Student: The target is a PD(D/E)XK endonuclease domain-containing protein from Aeromonas, and the binder is a 68-residue minibinder. How does the starting design sit?

Target: MERDKKVALVTRLQGELLREHHTGHPEWYAEGLVASAFQGVLMTTNHRDYDLTCKRWGSVQVKSRVQGTDKTQNRTNYEKYLPGAFDHVAIILFETDYRLKAAVMLPCADVLSLRKAKGHVKFDDARKHPNAVDIQPDLLAVSGERHPVLEEAF

Starting design: MSLIEQFFDLASDFLSDEEKEIIRKVEDYVSRKDNGEPADDIDEEEFFNLLREFWRIANQYLAIVRAQ

Folding the sequences together gives this model.
Amino acid sequence: MERDKKVALVTRLQGELLREHHTGHPEWYAEGLVASAFQGVLMTTNHRDYDLTCKRWGSVQVKSRVQGTDKTQNRTNYEKYLPGAFDHVAIILFETDYRLKAAVMLPCADVLSLRKAKGHVKFDDARKHPNAVDIQPDLLAVSGERHPVLEEAF
Amino acid sequence: MSLIEQFFDLASDFLSDEEKEIIRKVEDYVSRKDNGEPADDIDEEEFFNLLREFWRIANQYLAIVRAQ
């Protein structure tokens, strides 16, 4: 089997398993997507401050939310983090059926500068930050939502 | 042949006996759920730990493939 088809098969498998079996566990789903997209190494479950390391982004904290009925609930918390606790944060917003809605990568200093009362950062404020990088396309490539090569292989 | 079985066939030369067993357990649970069969012998938290380990195995295989 060709290298590209091997990659496509494993990528689809990971996406399907995550989508079908992540109910109640959005944090490990989000960590898995980011690690796959950027060839990262997942830290152990008891590691503090960040969830993975990768070449492109360094140490990465992963934050995720399932879209609420009220958009003001689309917030993540950073109260406990000191400057430099991680190099970047990946912030992922899922639809209620766990399809990807949006995803951004943002430097630690920038997300900490956006904190409001009790350490919350609204997703829209993070997304609009000038240093935010849209990573949704990278995550979609590994999620299994859109991978036409796999459809031909099966 | 399921995607899990196809992955197992592709990656088997790179898998330890322990890693093979993780994959077999994940496949068994997924198959029973898909067929509407009882799976109450597997604790749900244990299953998600197995999925996390399977995910890690798949990433290791991807790293090998991409290095070639």

Tutor: Its first and third helices cover a mostly helical patch, including the target's Val10, Leu13, Leu17 and Trp28. The second helix reaches the target's His21. All structures and outcomes here are computed, not measured.

Student: The first round puts arginine in place of the binder's Asp34 and methionine in place of Ala58. What happens?

Tutor: Predicted affinity is much higher, making this the running best. Asp34 has no steady partner, whereas arginine forms salt bridges with the target's Glu16 and Glu20. Alanine touches only the target's Gln14; methionine adds Val10, Leu13 and Leu17. Charge pairing and fuller packing could both contribute. The pose also shifts, and the binder's Arg52 loses a salt bridge.

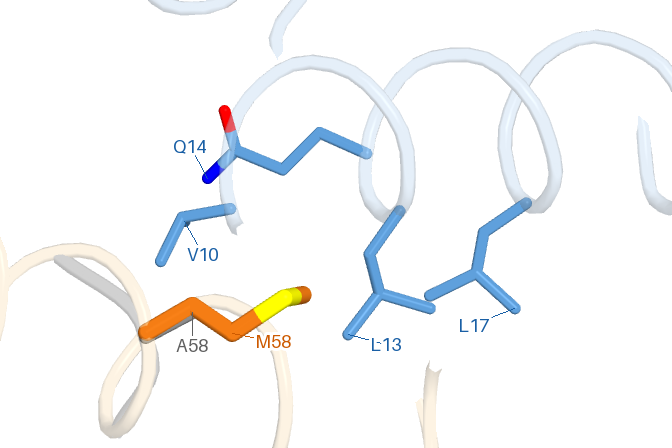
Methionine in place of Ala58 near the target's Val10, Leu13, Gln14 and Leu17, with the old side chain gray, the new orange and the target blue. The close-ups each come from a single predicted structure, whose polar contacts are dashed; some don't hold up in repeat predictions, and the text doesn't count them.

Student: What about arginine in place of Leu3 and isoleucine in place of Met58?

Tutor: The pair is predicted to be very harmful, with no reliable binding position. Leu3 lies against the target's Arg12, Leu13 and Glu16. Arginine might be repelled by Arg12, and isoleucine may lack methionine's reach.

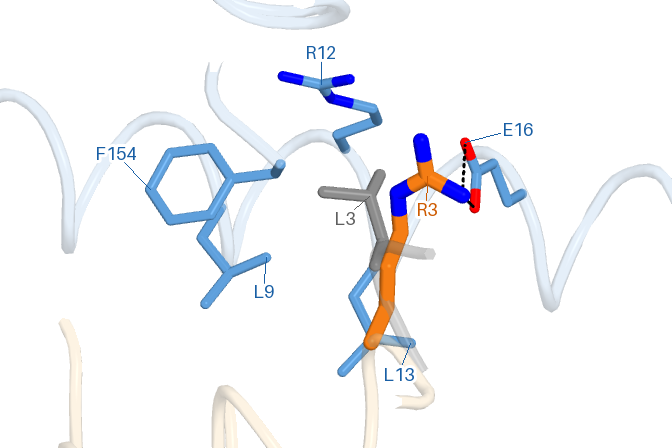
Arginine in place of Leu3, near the target's Arg12, Leu13 and Glu16.

Student: And tryptophan in place of Leu3, with asparagine in place of Tyr61?

Tutor: Predicted affinity is far lower, and the placement is uncertain. Tryptophan may crowd leucine's spot, while asparagine probably cannot cover the target's Lys6 and Val10 as tyrosine does.

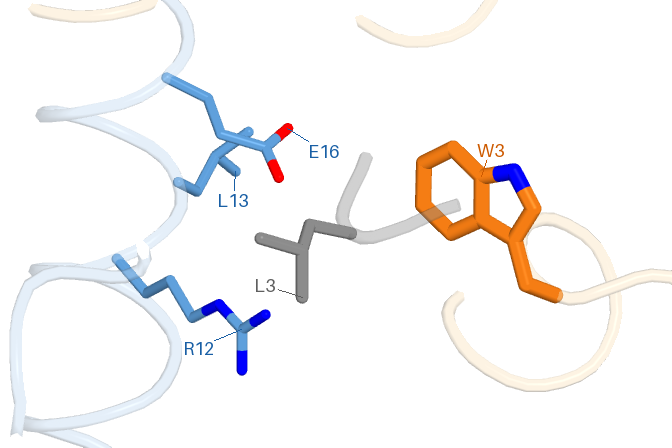
Tryptophan in place of Leu3, overlaid on the earlier pose by the target's Arg12, Leu13 and Glu16.

Student: Methionine in place of Leu10, and alanine in place of Tyr61?

Tutor: These are predicted to be very harmful, leaving no dependable pose. Leu10 touches the target's Met1 and Lys6, and alanine removes the ring over Val10. Either replacement could be responsible.

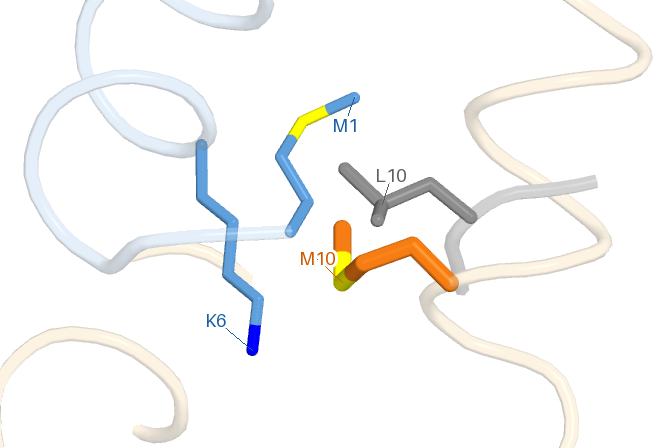
Methionine in place of Leu10, overlaid on the earlier pose by the target's Met1 and Lys6.

Student: How does arginine in place of Leu3 fare with glutamate in place of Ile4?

Tutor: Predicted affinity is much lower, and no clear arrangement emerges. Ile4 only grazes the target's Leu13 and Leu17, but two charges beside that hydrophobic surface may be costly.

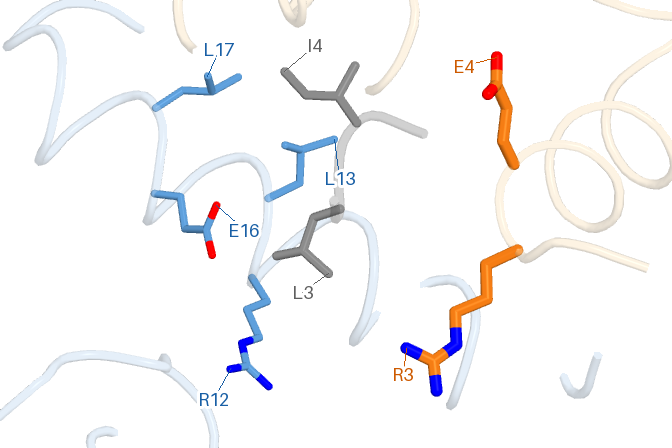
Arginine in place of Leu3 and glutamate in place of Ile4, overlaid on the earlier pose by the target's Arg12, Leu13, Glu16 and Leu17.

Student: What does isoleucine in place of Leu10 do?

Tutor: It is predicted to be harmless, with no real gain, so the running best stands. It keeps the target's Lys6 and trades Met1 for Leu9, apparently an even exchange between similar side chains.

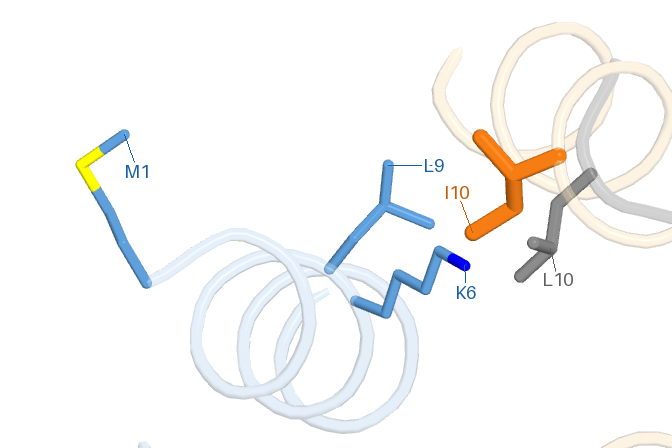
Isoleucine in place of Leu10, near the target's Met1, Lys6 and Leu9.

Student: Methionine in place of Phe7, with tyrosine in place of Asn59?

Tutor: Predicted affinity is far lower, without a trustworthy pose. Phe7 covers the target's Val10 and Leu13, while Asn59 hydrogen-bonds to its Gln14 and touches Trp28. Losing either the ring or the compact amide could matter.

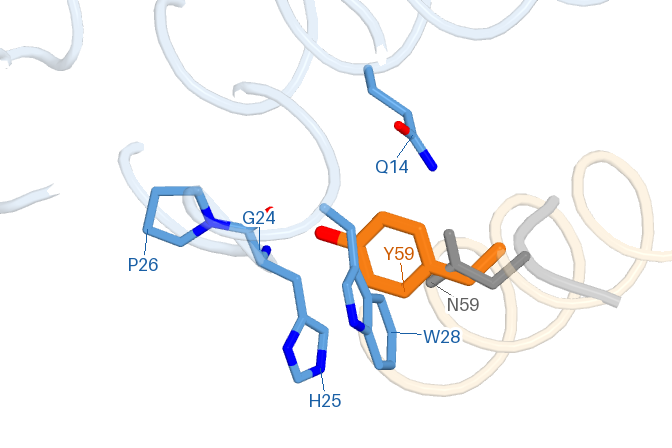
Tyrosine in place of Asn59, overlaid on the earlier pose by the target's Gln14, His25 and Trp28.

Student: Suppose arginine in place of Leu3 comes with threonine in place of Ile4?

Tutor: That is predicted to be very harmful, and the binder has no settled placement. Both positions lose hydrophobic character beside the target's Leu13. Arginine here fares poorly with each partner, but never appears alone.

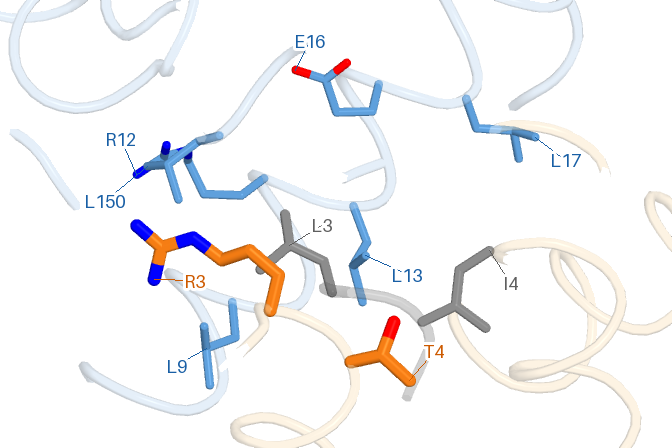
Arginine in place of Leu3 and threonine in place of Ile4, near the target's Arg12, Leu13, Glu16 and Leu17.

Student: And leucine in place of Phe7, with isoleucine in place of Val65?

Tutor: Predicted affinity is much lower, with the pose unresolved. Leucine may cover the target's Val10 and Leu13 less fully, or isoleucine may crowd its Arg3 and Lys6, where valine rests.

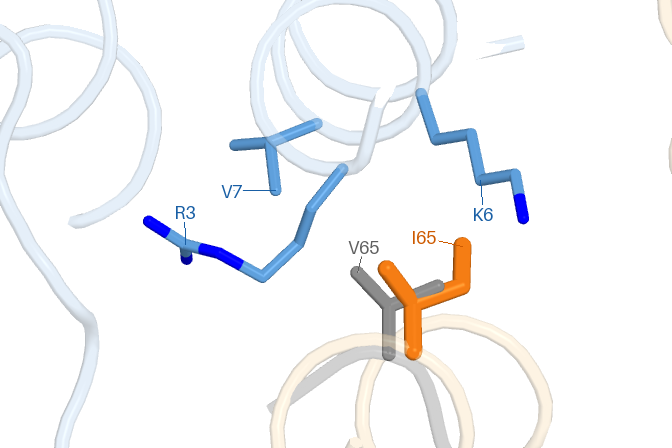
Isoleucine in place of Val65, overlaid on the earlier pose by the target's Arg3, Lys6 and Val7.

Student: What about phenylalanine in place of Trp55?

Tutor: It is predicted to be very helpful and becomes the running best. Both rings touch the target's Gln14 and Leu18, but phenylalanine exchanges Gly24 and His25 for Leu17, Trp28 and Tyr29. The smaller ring seems to fit this hydrophobic pocket better. The binder's Asn59 also gains a hydrogen bond to the backbone of the target's Trp28.

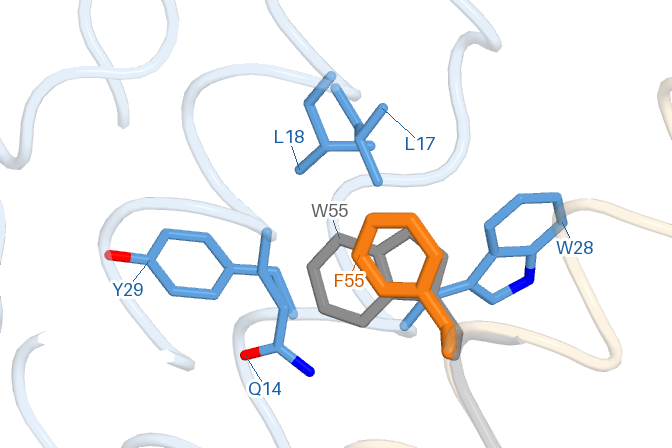
Phenylalanine in place of Trp55, with the old binder overlaid on the new pose, among the target's Gln14, Leu17, Leu18, Trp28 and Tyr29.

Student: Threonine in place of Ile4, by itself?

Tutor: Predicted affinity is far lower. Isoleucine now rests against the target's Leu13, which threonine only brushes. A smaller, polar side chain probably covers that leucine poorly.

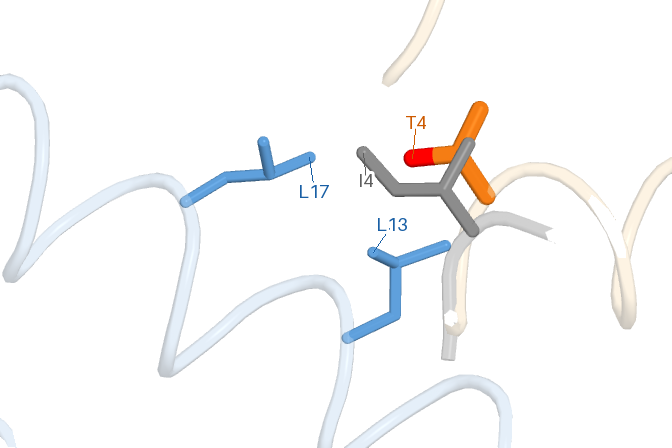
Threonine in place of Ile4, near the target's Leu13 and Leu17.

Student: Tyrosine in place of Phe7?

Tutor: That is predicted to be harmful. The ring still meets the target's Val10 and Leu13, but the binder's Tyr61 loses the target's Lys6. The added hydroxyl may be awkward in these nonpolar surroundings.

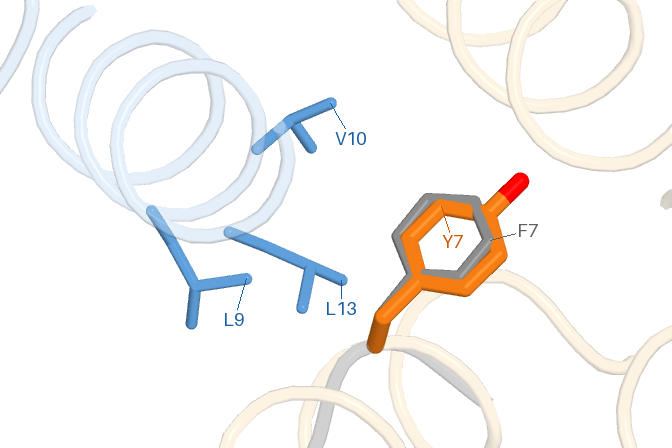
Tyrosine in place of Phe7, near the target's Leu9, Val10 and Leu13.

Student: How about valine in place of Phe47 and leucine in place of Met58?

Tutor: Predicted affinity is lower. Leucine retains methionine's contacts, but valine loses phenylalanine's hold on the target's His21, and the binder's Leu51 loses the target's Leu17 and Trp28. Thinner packing may explain it, though neither replacement is isolated.

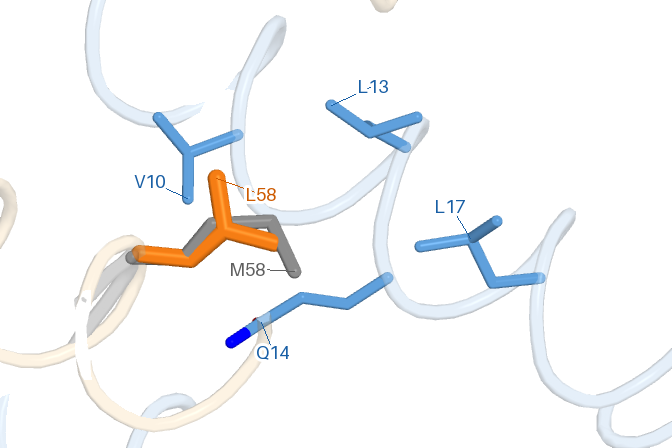
Leucine in place of Met58, near the target's Val10, Leu13, Gln14 and Leu17.

Student: Valine in place of Ile23, and aspartate in place of Glu27?

Tutor: Together they are predicted to be helpful, giving a new running best. Neither position steadily touches the target before or after, so direct contacts do not explain it. Elsewhere, the binder's Leu10 and Val30 gain the target's Leu9 and Leu17 respectively, while the binder's Tyr29 loses the target's His21.

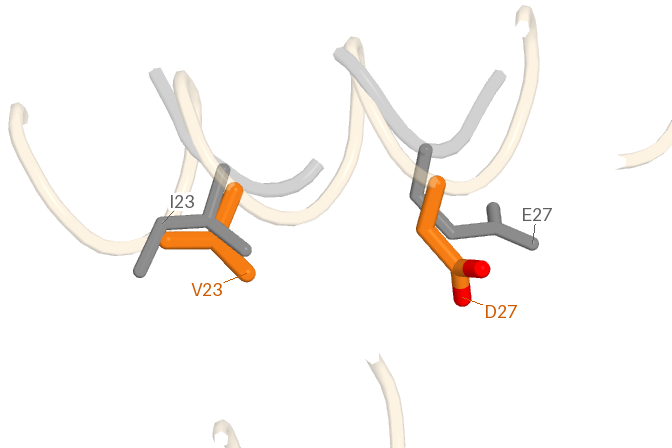
Valine in place of Ile23 and aspartate in place of Glu27, with no target residue close enough to draw.

Student: Tyrosine in place of Leu51, with alanine in place of Arg66?

Tutor: Predicted affinity is much lower. Tyrosine hydrogen-bonds to the target's backbone at Leu17 and Leu18 but loses leucine's contact with Trp28. Alanine gives up arginine's hydrogen bonds to the target's Ser36 and Gly40 backbone. The binder's Phe55 and Asn59 also lose the target's Trp28. These losses seem to outweigh the gains, including a restored salt bridge from the binder's Arg52.

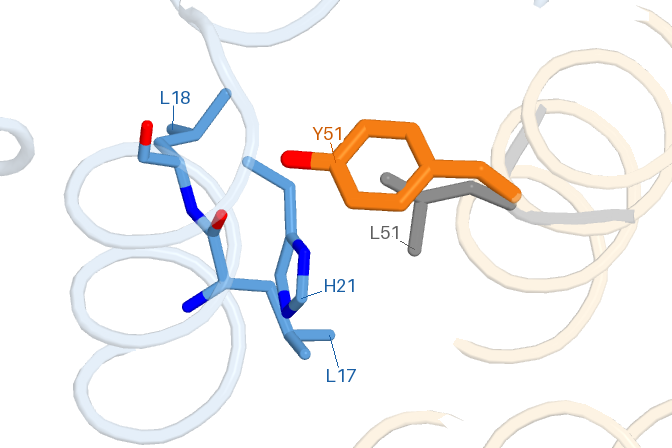
Tyrosine in place of Leu51, with the old binder overlaid on the new pose, near the target's Leu17, Leu18 and His21.

Student: Methionine in place of Leu10, on its own?

Tutor: It is predicted to be very harmful. It keeps the target's Met1 and Leu9 and adds Lys6, so the contacts give no explanation. Since isoleucine is tolerated earlier, this spot may prefer a compact, branched side chain.

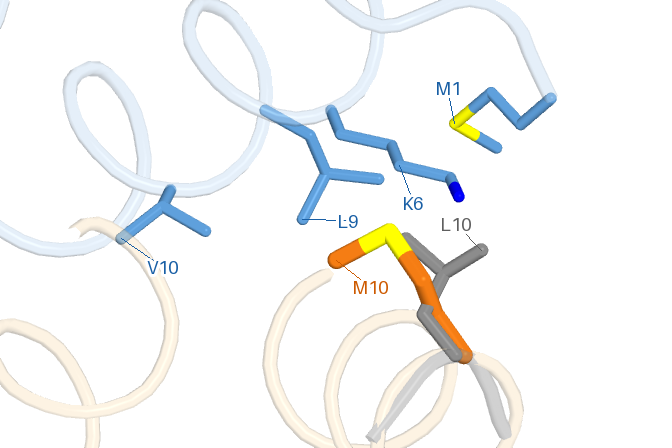
Methionine in place of Leu10, near the target's Met1, Lys6, Leu9 and Val10.

Student: Asparagine in place of Ile4, and glutamate in place of Leu62?

Tutor: Predicted affinity is far lower, and no reliable pose remains. Ile4 covers the target's Leu13, and Leu62 its Val7 and Val10. Polar side chains probably suit neither patch.

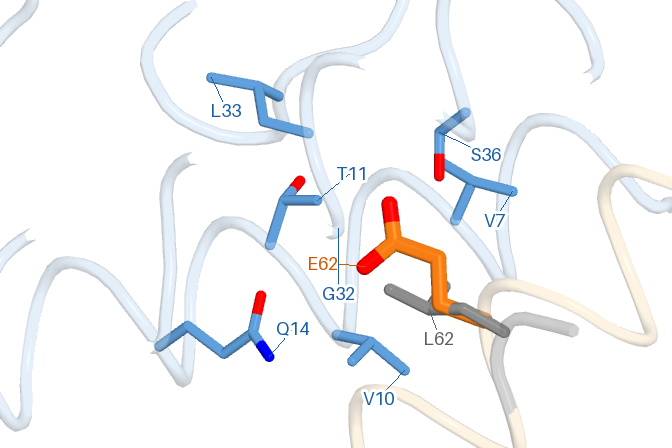
Glutamate in place of Leu62, overlaid on the earlier pose by the target's Val7, Val10 and Gln14.

Student: Which design is best overall?

Tutor: The one carrying Val23, Asp27, Arg34, Phe55 and Met58. Its modelled interface is confident, and its predicted affinity is much higher than at the start.

Final design: MSLIEQFFDLASDFLSDEEKEIVRKVDDYVSRKRNGEPADDIDEEEFFNLLREFFRIMNQYLAIVRAQ

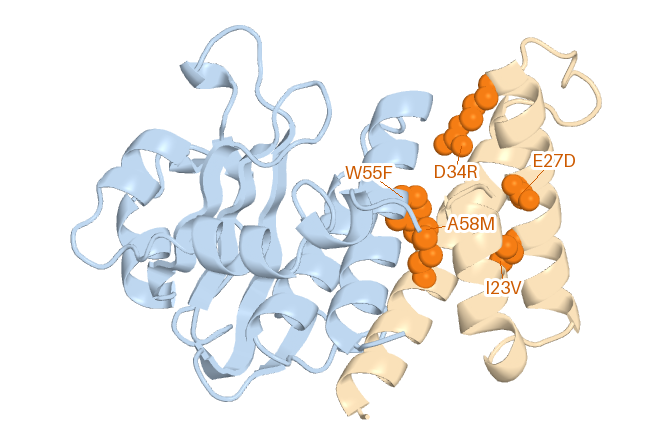
The final complex, target pale blue and binder pale orange, with side chains that differ from the start as orange spheres.

Student: So what does this target want from a binder?

Tutor: The predictions favor close hydrophobic cover of the target's Val10, Leu13 and Leu17, supplied by the binder's Leu3, Ile4, Phe7, Phe54, Met58, Tyr61 and Leu62. Binder position 55 does better with phenylalanine than tryptophan, and position 10 takes leucine or isoleucine. The binder's Phe47 and Leu51 extend the packing to the target's His21 and Trp28.

Polar partners complete the interface: the binder's Arg34 for the target's Glu16 and Glu20, Asn59 for its Gln14, and Arg66 for its Ser36 and Gly40, though none is varied alone. The clearest things to avoid are threonine at binder position 4, tyrosine at 7 and methionine at 10. Paired replacements also argue, less directly, against charges at 3 or 62 and against removing the rings at 47 or 61.